The target was the small subunit of an NAD(P)H-dependent nitrite reductase from Pseudomonadota, or possibly one domain of it. Its binding site consisted mostly of loops, with a few strand residues and a helical aspartate, and offered aromatic and aliphatic side chains alongside acidic groups and accessible backbone.

Target sequence: MDEAWIKVCDVSKLKPDTVFAAETGDRMIAIFLVEDRYFATENVCPHAYALLSDGWLGGKEIECPLHGARFDIETGALIEGPAECGLKTYPVRVEGEDVQCLIPN

Starting sequence of the 68-residue minibinder: SQYYYEFLLGFTLDELQEAYRRYEAYIDSRRNGPLSPMVARLAPLIIRQTKEFRAMVALVIEIKRAAQ

Modelled complex:
């Protein structure tokens, strides 16, 4: 698999216990900062036309604003709700002031 | 769908009323807020689908009120 670390936002955009909507190329990515750790998932809910960044973050769980499914932001696993699969996740690192995700080319 | 309808039946009236308000706010934000070009392309689909979910919530609210 051909993958690359791609900058998705400045670290200054991230606030503790919030979700940031990042866009890179043709992808929408949700970036989370929780307990001094960074996480990334796809931002378009796989089960509905909705942005997870518009939903509700509680701890390490993100709730879709449309159908109310809750997902673990670290693993992407479905925790509860009317959905059949989890979220795509991306490895995250910080290089200087850049938040980067490992994304397939 | 029938699955989402059955899921909604498990919520209290207060929870359903909050969901209805949240759907209204979400529609408004996608209709009237500043949107990136990528989000703007998706906004009509978001709005249409959210209206469908809101209608299902409204139906369940009426069912629960009638059962009181």
């Amino acid at each position: 698999m051909d993958e690359a670390w791609i900058k998705v936002c400045d670290v200054s955009k991230l606030k503790p216990d919030t979700v940031f909507a990042a866009e890179t190329g043709d992808r929408m990515i949700a970036i989370f900062l929780v307990e001094d750790r960074y996480f990334a998932t796809e931002n378009v809910c796989p089960h509905a036309y909705a942005l997870l960044s518009d939903g509700w973050l509680g701890g390490k769980e993100i709730e879709c604003p449309l159908h109310g499914a809750r997902f673990d932001i670290e693993t992407g696993a479905l925790i509860e709700g009317p959905a059949e699969c989890g979220l795509k996740t991306y490895p995250v690192r910080v290089e200087g002031e850049d938040v980067q995700c490992l994304i397939p080319n | 769908s029938q699955y989402y309808y059955e899921f909604l039946l498990g919520f209290t009236l207060d929870e359903l009323q909050e969901a209805y308000r949240r759907y209204e706010a979400y529609i408004d934000s996608r209709r009237n807020g500043p949107l990136s070009p990528m989000v703007a392309r998706l906004a009509p689909l978001i709005i249409r689908q959210t209206k469908e979910f809101r209608a299902m919530v409204a139906l369940v609210i009426e069912i629960k009120r009638a059962a009181q």

All structures and all effects on binding were model predictions, and none was measured in an assay. At the start, the binder's first helix lay against target His67, Gly81 and Pro82. Its second helix met target Asp54, Trp56, Pro65 and Leu66, among others, and its third ran from target Met28 past Tyr49 to Leu66. Each trial made one or more swaps in the best design so far, called the template, and was compared with it.

In trial 1, L45V+F53V was predicted to be damaging. In the binder's third helix, Leu45 had rested on target Tyr49, and Phe53 on target Leu66 and His67. The variant could not be placed reliably, so its contacts were unknown. Valine is shorter than either residue and less suited to a helix, which may have mattered, but neither swap could be blamed individually.

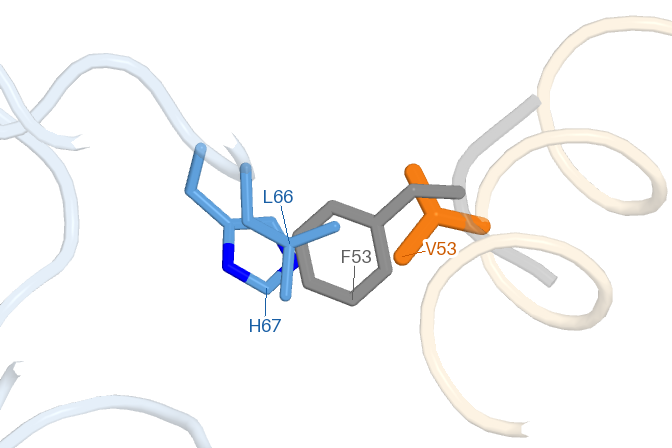
F53V is shown near target Leu66 and His67, with the old side chain gray, the new one orange and target residues blue. Each close-up shows one of several predicted models, with close polar atoms joined by dashes; the text goes by what most predictions agree on, which may be fewer bonds.

Trial 2, M38L+L45K, was predicted to be tolerated, and the template was kept. Both third-helix positions retained their partners: binder Leu38 lay against target Glu23, Asp26 and Met28, and binder Lys45 against target Tyr49, plausibly through its hydrocarbon stem. A salt bridge appeared between binder Arg22 and target Glu63, without a net benefit.

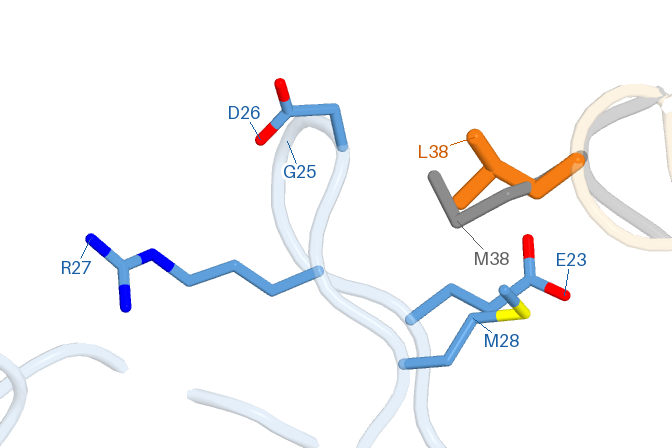
M38L is shown with target Glu23, Gly25, Asp26, Arg27 and Met28.

With Y26W in trial 3, computed binding went down. Tyr26, in the binder's second helix, had contacted target Ala50, Asp54 and Pro65 while hydrogen bonding to Asp54 and the Leu51 backbone. Tryptophan is bulkier and lacks the hydroxyl, so it probably could not reproduce this arrangement, although no dependable model of the complex was obtained.

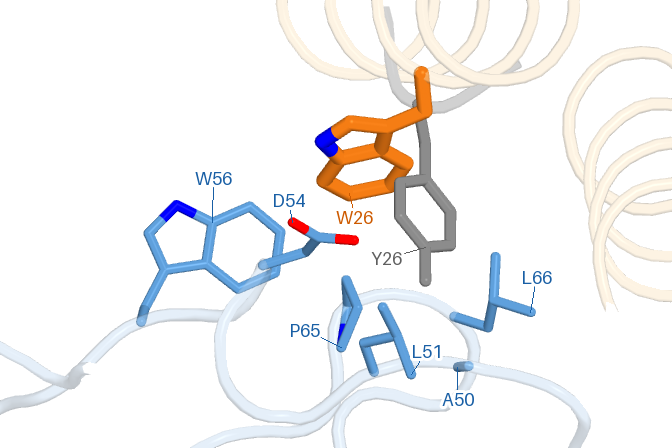
Y26W is shown among target Ala50, Leu51, Asp54, Trp56, Pro65 and Leu66.

L59E, in trial 4, left predicted affinity essentially unchanged and was not adopted. Neither leucine nor glutamate made a persistent target contact from this third-helix position, which would explain why the added charge mattered little. Elsewhere, binder Gln49 picked up packing against target Tyr49.

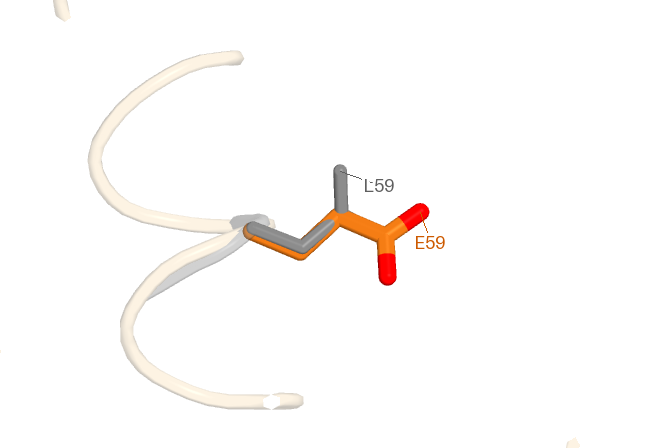
L59E is shown with no target residue near enough to draw.

In trial 5, R22I came out far behind in the prediction. Arg22, in the binder's second helix, had lain against target Trp56, and the isoleucine variant had no trustworthy binding geometry. Arginine's long chain and flat, charged tip suit an indole ring, and a short, branched side chain presumably could not substitute.

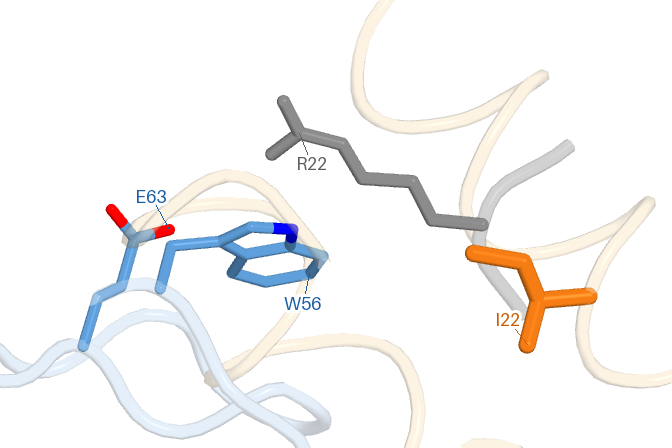
R22I is shown beside target Trp56 and Glu63, with the variant laid onto the template's pose.

Trial 6, R30Y+F53A, was predicted to be advantageous and became the template. In the binder's second helix, the salt bridge from Arg30 to target Asp54 gave way to a hydrogen bond and packing from Tyr30. In the third, Ala53 only grazed target Leu66 and His67, where phenylalanine had rested. Binder Tyr4 and Phe7 lost contact with target Pro82, as did binder Gln49 with target Ala48. The tyrosine may have fitted better, or the alanine may have let the helices settle, but the swaps were not tested separately.

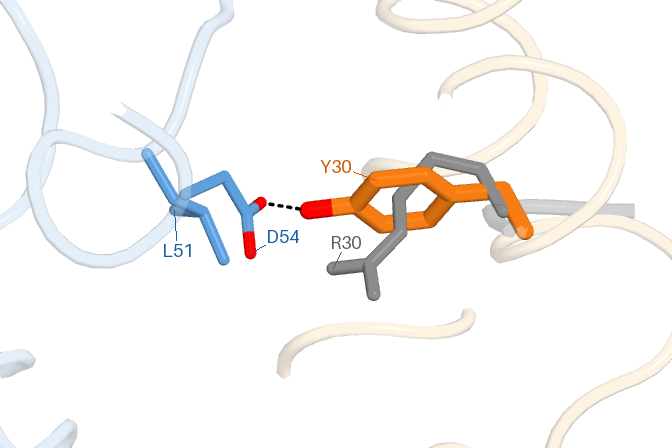
R30Y is shown with target Leu51 and Asp54.

Predicted affinity decreased sharply with I46L in trial 7. Ile46, in the binder's third helix, had pressed against target Tyr49, and the variant's position on the target was uncertain. Because the two residues are isomers of similar hydrophobicity, the result suggested that side-chain shape mattered here.

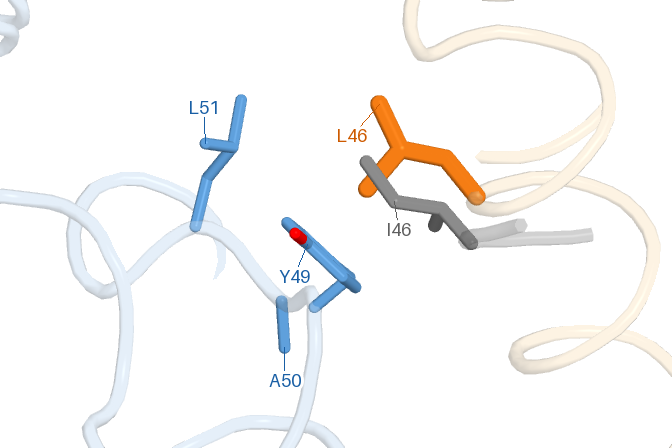
I46L is shown next to target Tyr49, Ala50 and Leu51.

F7N, in trial 8, came out level in the prediction and was not carried forward. In this template, Phe7 of the binder's first helix only brushed target His67, and asparagine found no lasting partner. The ring apparently contributed little to the interface by this stage.

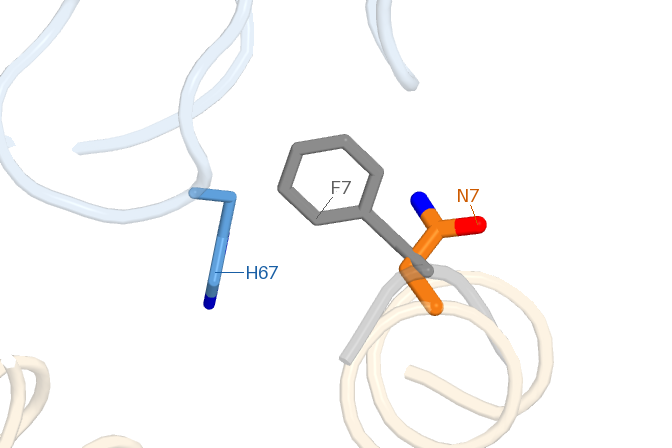
F7N is shown with target His67.

Trial 9, A55R, was predicted to be tolerated, leaving the template as it was. Neither alanine nor the much longer arginine consistently reached the target from this position in the binder's third helix, in keeping with the neutral result.

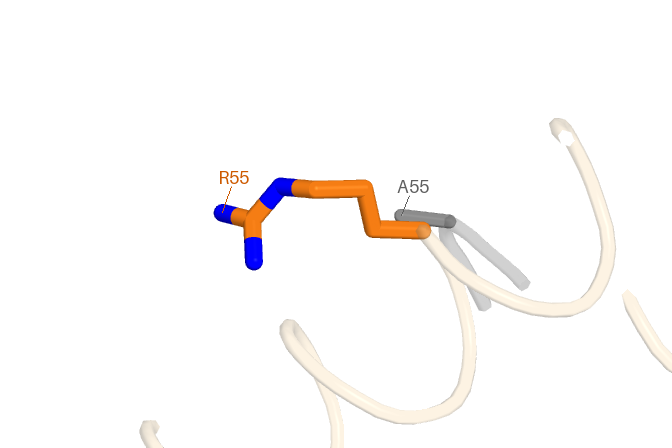
A55R is shown without target residues, as none lay close enough.

With S29Q in trial 10, computed binding went up, and the swap was retained. Ser29, in the binder's second helix, had made no stable contact, whereas glutamine hydrogen bonded to target Asp54. Its extra length probably brought an amide donor within reach of the carboxylate. Binder Gln49 also regained contact with target Ala48, while binder Tyr30 stopped packing against target Asp54.

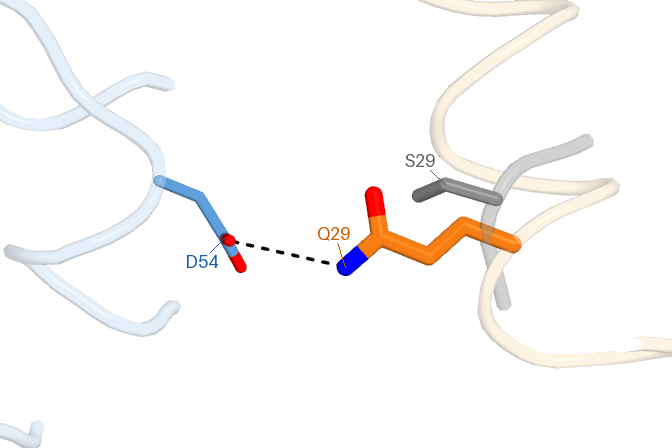
S29Q is shown beside target Asp54.

In trial 11, L42F was inferior by the score. Both side chains at this third-helix position contacted target Met28 and Tyr49, and binder Tyr30 recovered its packing against target Asp54. The contacts did not explain the decline, though the larger, rigid ring may have fitted less comfortably.

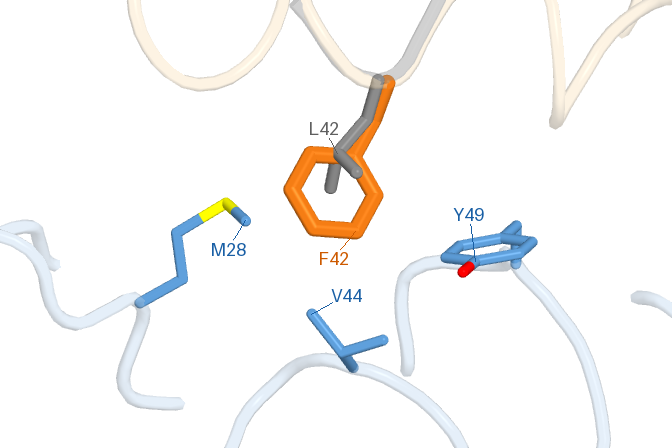
L42F is shown with target Met28, Val44 and Tyr49.

Q49D, in trial 12, came out ahead in the prediction and entered the template. Asp49, in the binder's third helix, preserved glutamine's packing against target Tyr49 and its hydrogen bond to that residue's backbone, but gave up target Ala48. Binder Arg22 gained a hydrogen bond to the target Pro65 backbone, and binder Tyr30 gained contact with target Leu51. The shorter polar side chain may have allowed the second helix to seat more closely.

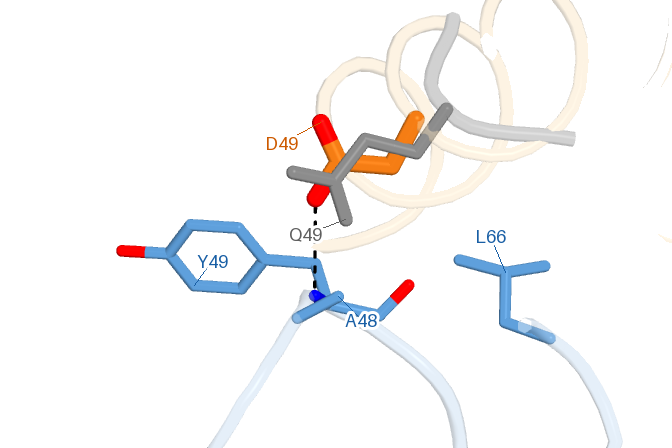
Q49D is shown with target Ala48, Tyr49 and Leu66.

Trial 13, L45R+D49S, was predicted to be severely damaging. Binder Arg45 still lay on target Tyr49, but binder Ser49 made only glancing contact with target Tyr49 and Leu66 and lacked the backbone hydrogen bond. Binder Arg22 and Tyr23 also lost their bonds to the target backbone at Pro65 and Leu66, although binder Phe7 reached target Gly68. Serine may have been too short to anchor the third helix, but this trial alone could not apportion the loss.

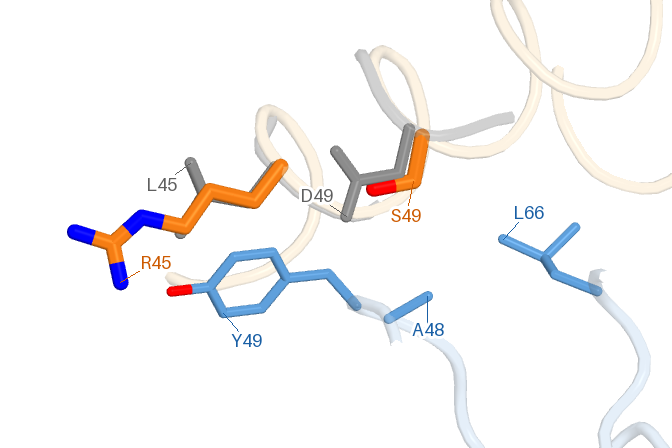
L45R+D49S is shown near target Ala48, Tyr49 and Leu66.

Predicted affinity decreased with M38H+L45M in trial 14. Binder His38 kept target Asp26 and Met28 as neighbours but lost Glu23, while binder Met45 stayed on target Tyr49. The bond from binder Arg22 to target Pro65 disappeared. A rigid, polar ring may have followed this surface less well than methionine, though the accompanying swap could also have contributed.

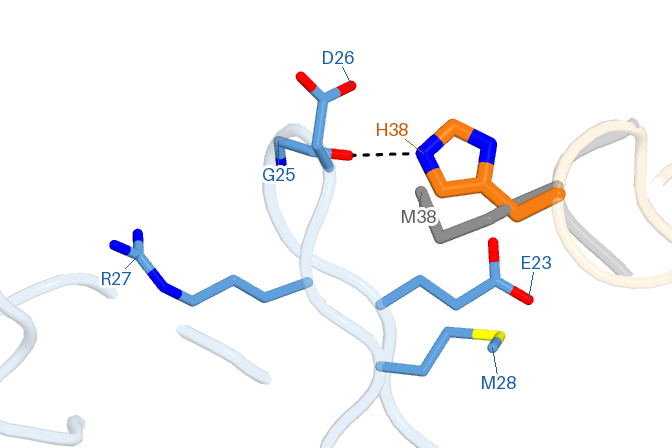
M38H is shown alongside target Glu23, Gly25, Asp26, Arg27 and Met28.

In trial 15, D49W was far inferior by the score. The binder's new tryptophan spread across target Ala48, Tyr49 and His67 but made no hydrogen bond to the Tyr49 backbone. The bonds from binder Arg22 and Tyr23 to the target backbone were lost too. Broader packing apparently could not replace these polar links, and the bulky ring may have displaced the second helix.

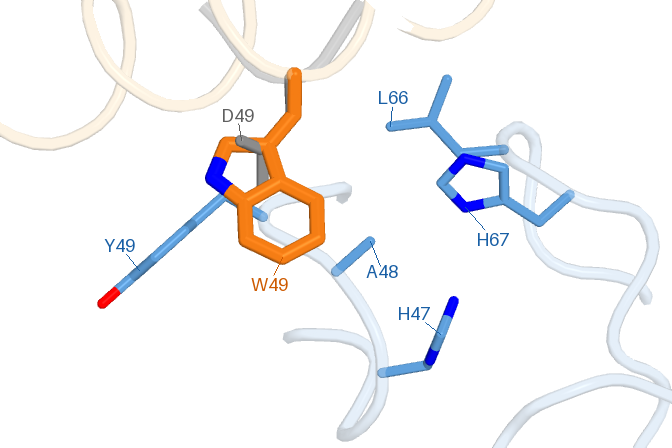
D49W is shown among target His47, Ala48, Tyr49, Leu66 and His67.

Computed binding went down steeply with Y26V+D49L in trial 16. Binder Val26 touched only target Asp54, binder Leu49 rested on target Tyr49 and Leu66, and the hydrogen bonds of both positions were gone. Binder Tyr23 left target Leu66, binder Arg22 switched its backbone partner from target Pro65 to Gly55, and binder Phe7 met target Glu63 and Gly68. This pattern suggested that the binder had shifted once both polar anchors became hydrocarbon.

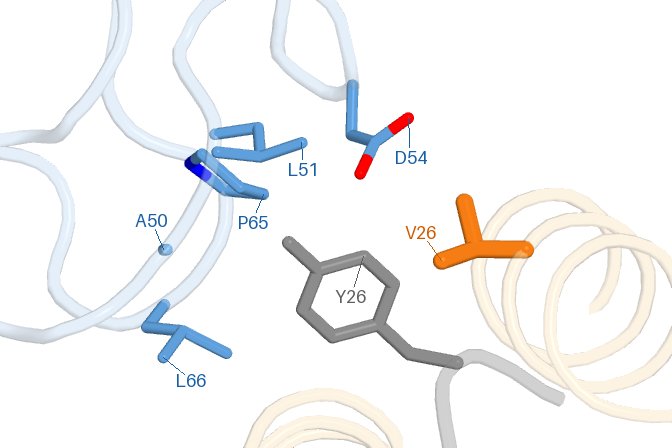
Y26V is shown with target Ala50, Leu51, Asp54, Pro65 and Leu66.

L45R, in trial 17, came out behind in the prediction. Arginine contacted target Tyr49 as leucine had, but binder Arg22 lost its bond to target Pro65. Charge alone was a doubtful explanation, since lysine had been tolerated here alongside M38L in an earlier template. The decline was smaller than in trial 13, implying that D49S had added harm of its own.

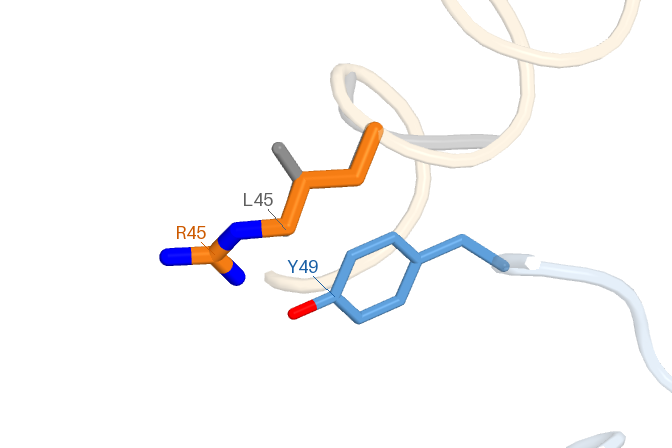
L45R is shown beside target Tyr49.

In trial 18, Y4I+Y26Q was predicted to be damaging. In the binder's first helix, Ile4 kept target His67 and added Pro82, but lacked tyrosine's hydrogen bond to the target Leu66 backbone. Binder Gln26 merely skimmed target Asp54, Pro65 and Leu66, without the former hydrogen bonds, and binder Arg22 and Tyr23 again lost their bonds to the target backbone. Removing either tyrosine could have been responsible.

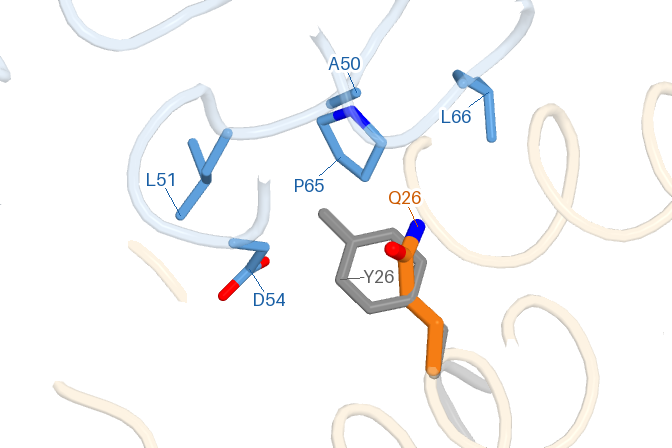
Y26Q is shown near target Ala50, Leu51, Asp54, Pro65 and Leu66.

The best design was the template from trial 12, which carried S29Q+R30Y+Q49D+F53A. It came out far ahead of the start in the prediction, and its interface was modelled with confidence.

Final sequence: SQYYYEFLLGFTLDELQEAYRRYEAYIDQYRNGPLSPMVARLAPLIIRDTKEARAMVALVIEIKRAAQ

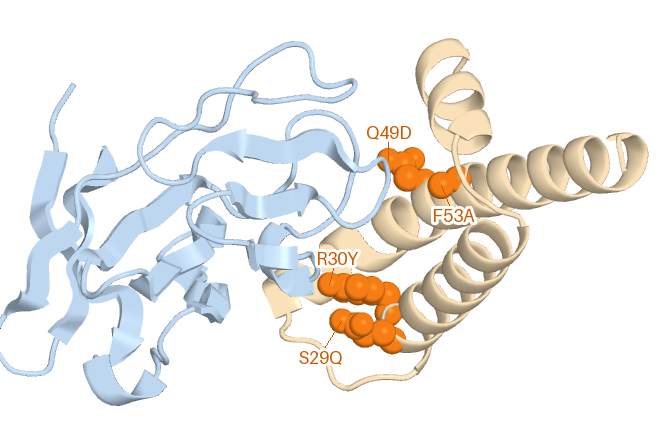
The whole final complex is shown with the target pale blue, the binder pale orange and the side chains that differ from the start as orange spheres.

Overall, the predictions favored a binder that surrounded target Asp54 with hydrogen-bond donors, here Tyr26, Gln29 and Tyr30 of the second helix. They also favored bonds to the target's loop backbone: binder Arg22 to target Pro65, binder Tyr4 and Tyr23 to target Leu66, binder Tyr26 to target Leu51, and binder Asp49 to target Tyr49. Arginine at binder position 22 also covered target Trp56, and a compact hydrogen-bond acceptor served best at binder position 49. Along the third helix, the preferred residues were the nonpolar Met38, Leu42, Leu45 and Ile46, which together covered target Met28 and Tyr49.

The predictions argued against isoleucine at binder position 22, tryptophan at 26, phenylalanine at 42, arginine at 45 and even leucine at 46. Every variant seen to give up the hydrogen bonds of position 26 or 49 also fell behind. By contrast, binder positions 7, 55 and 59 accepted the polar residues tried, and position 53 did not need a large side chain in the presence of Tyr30.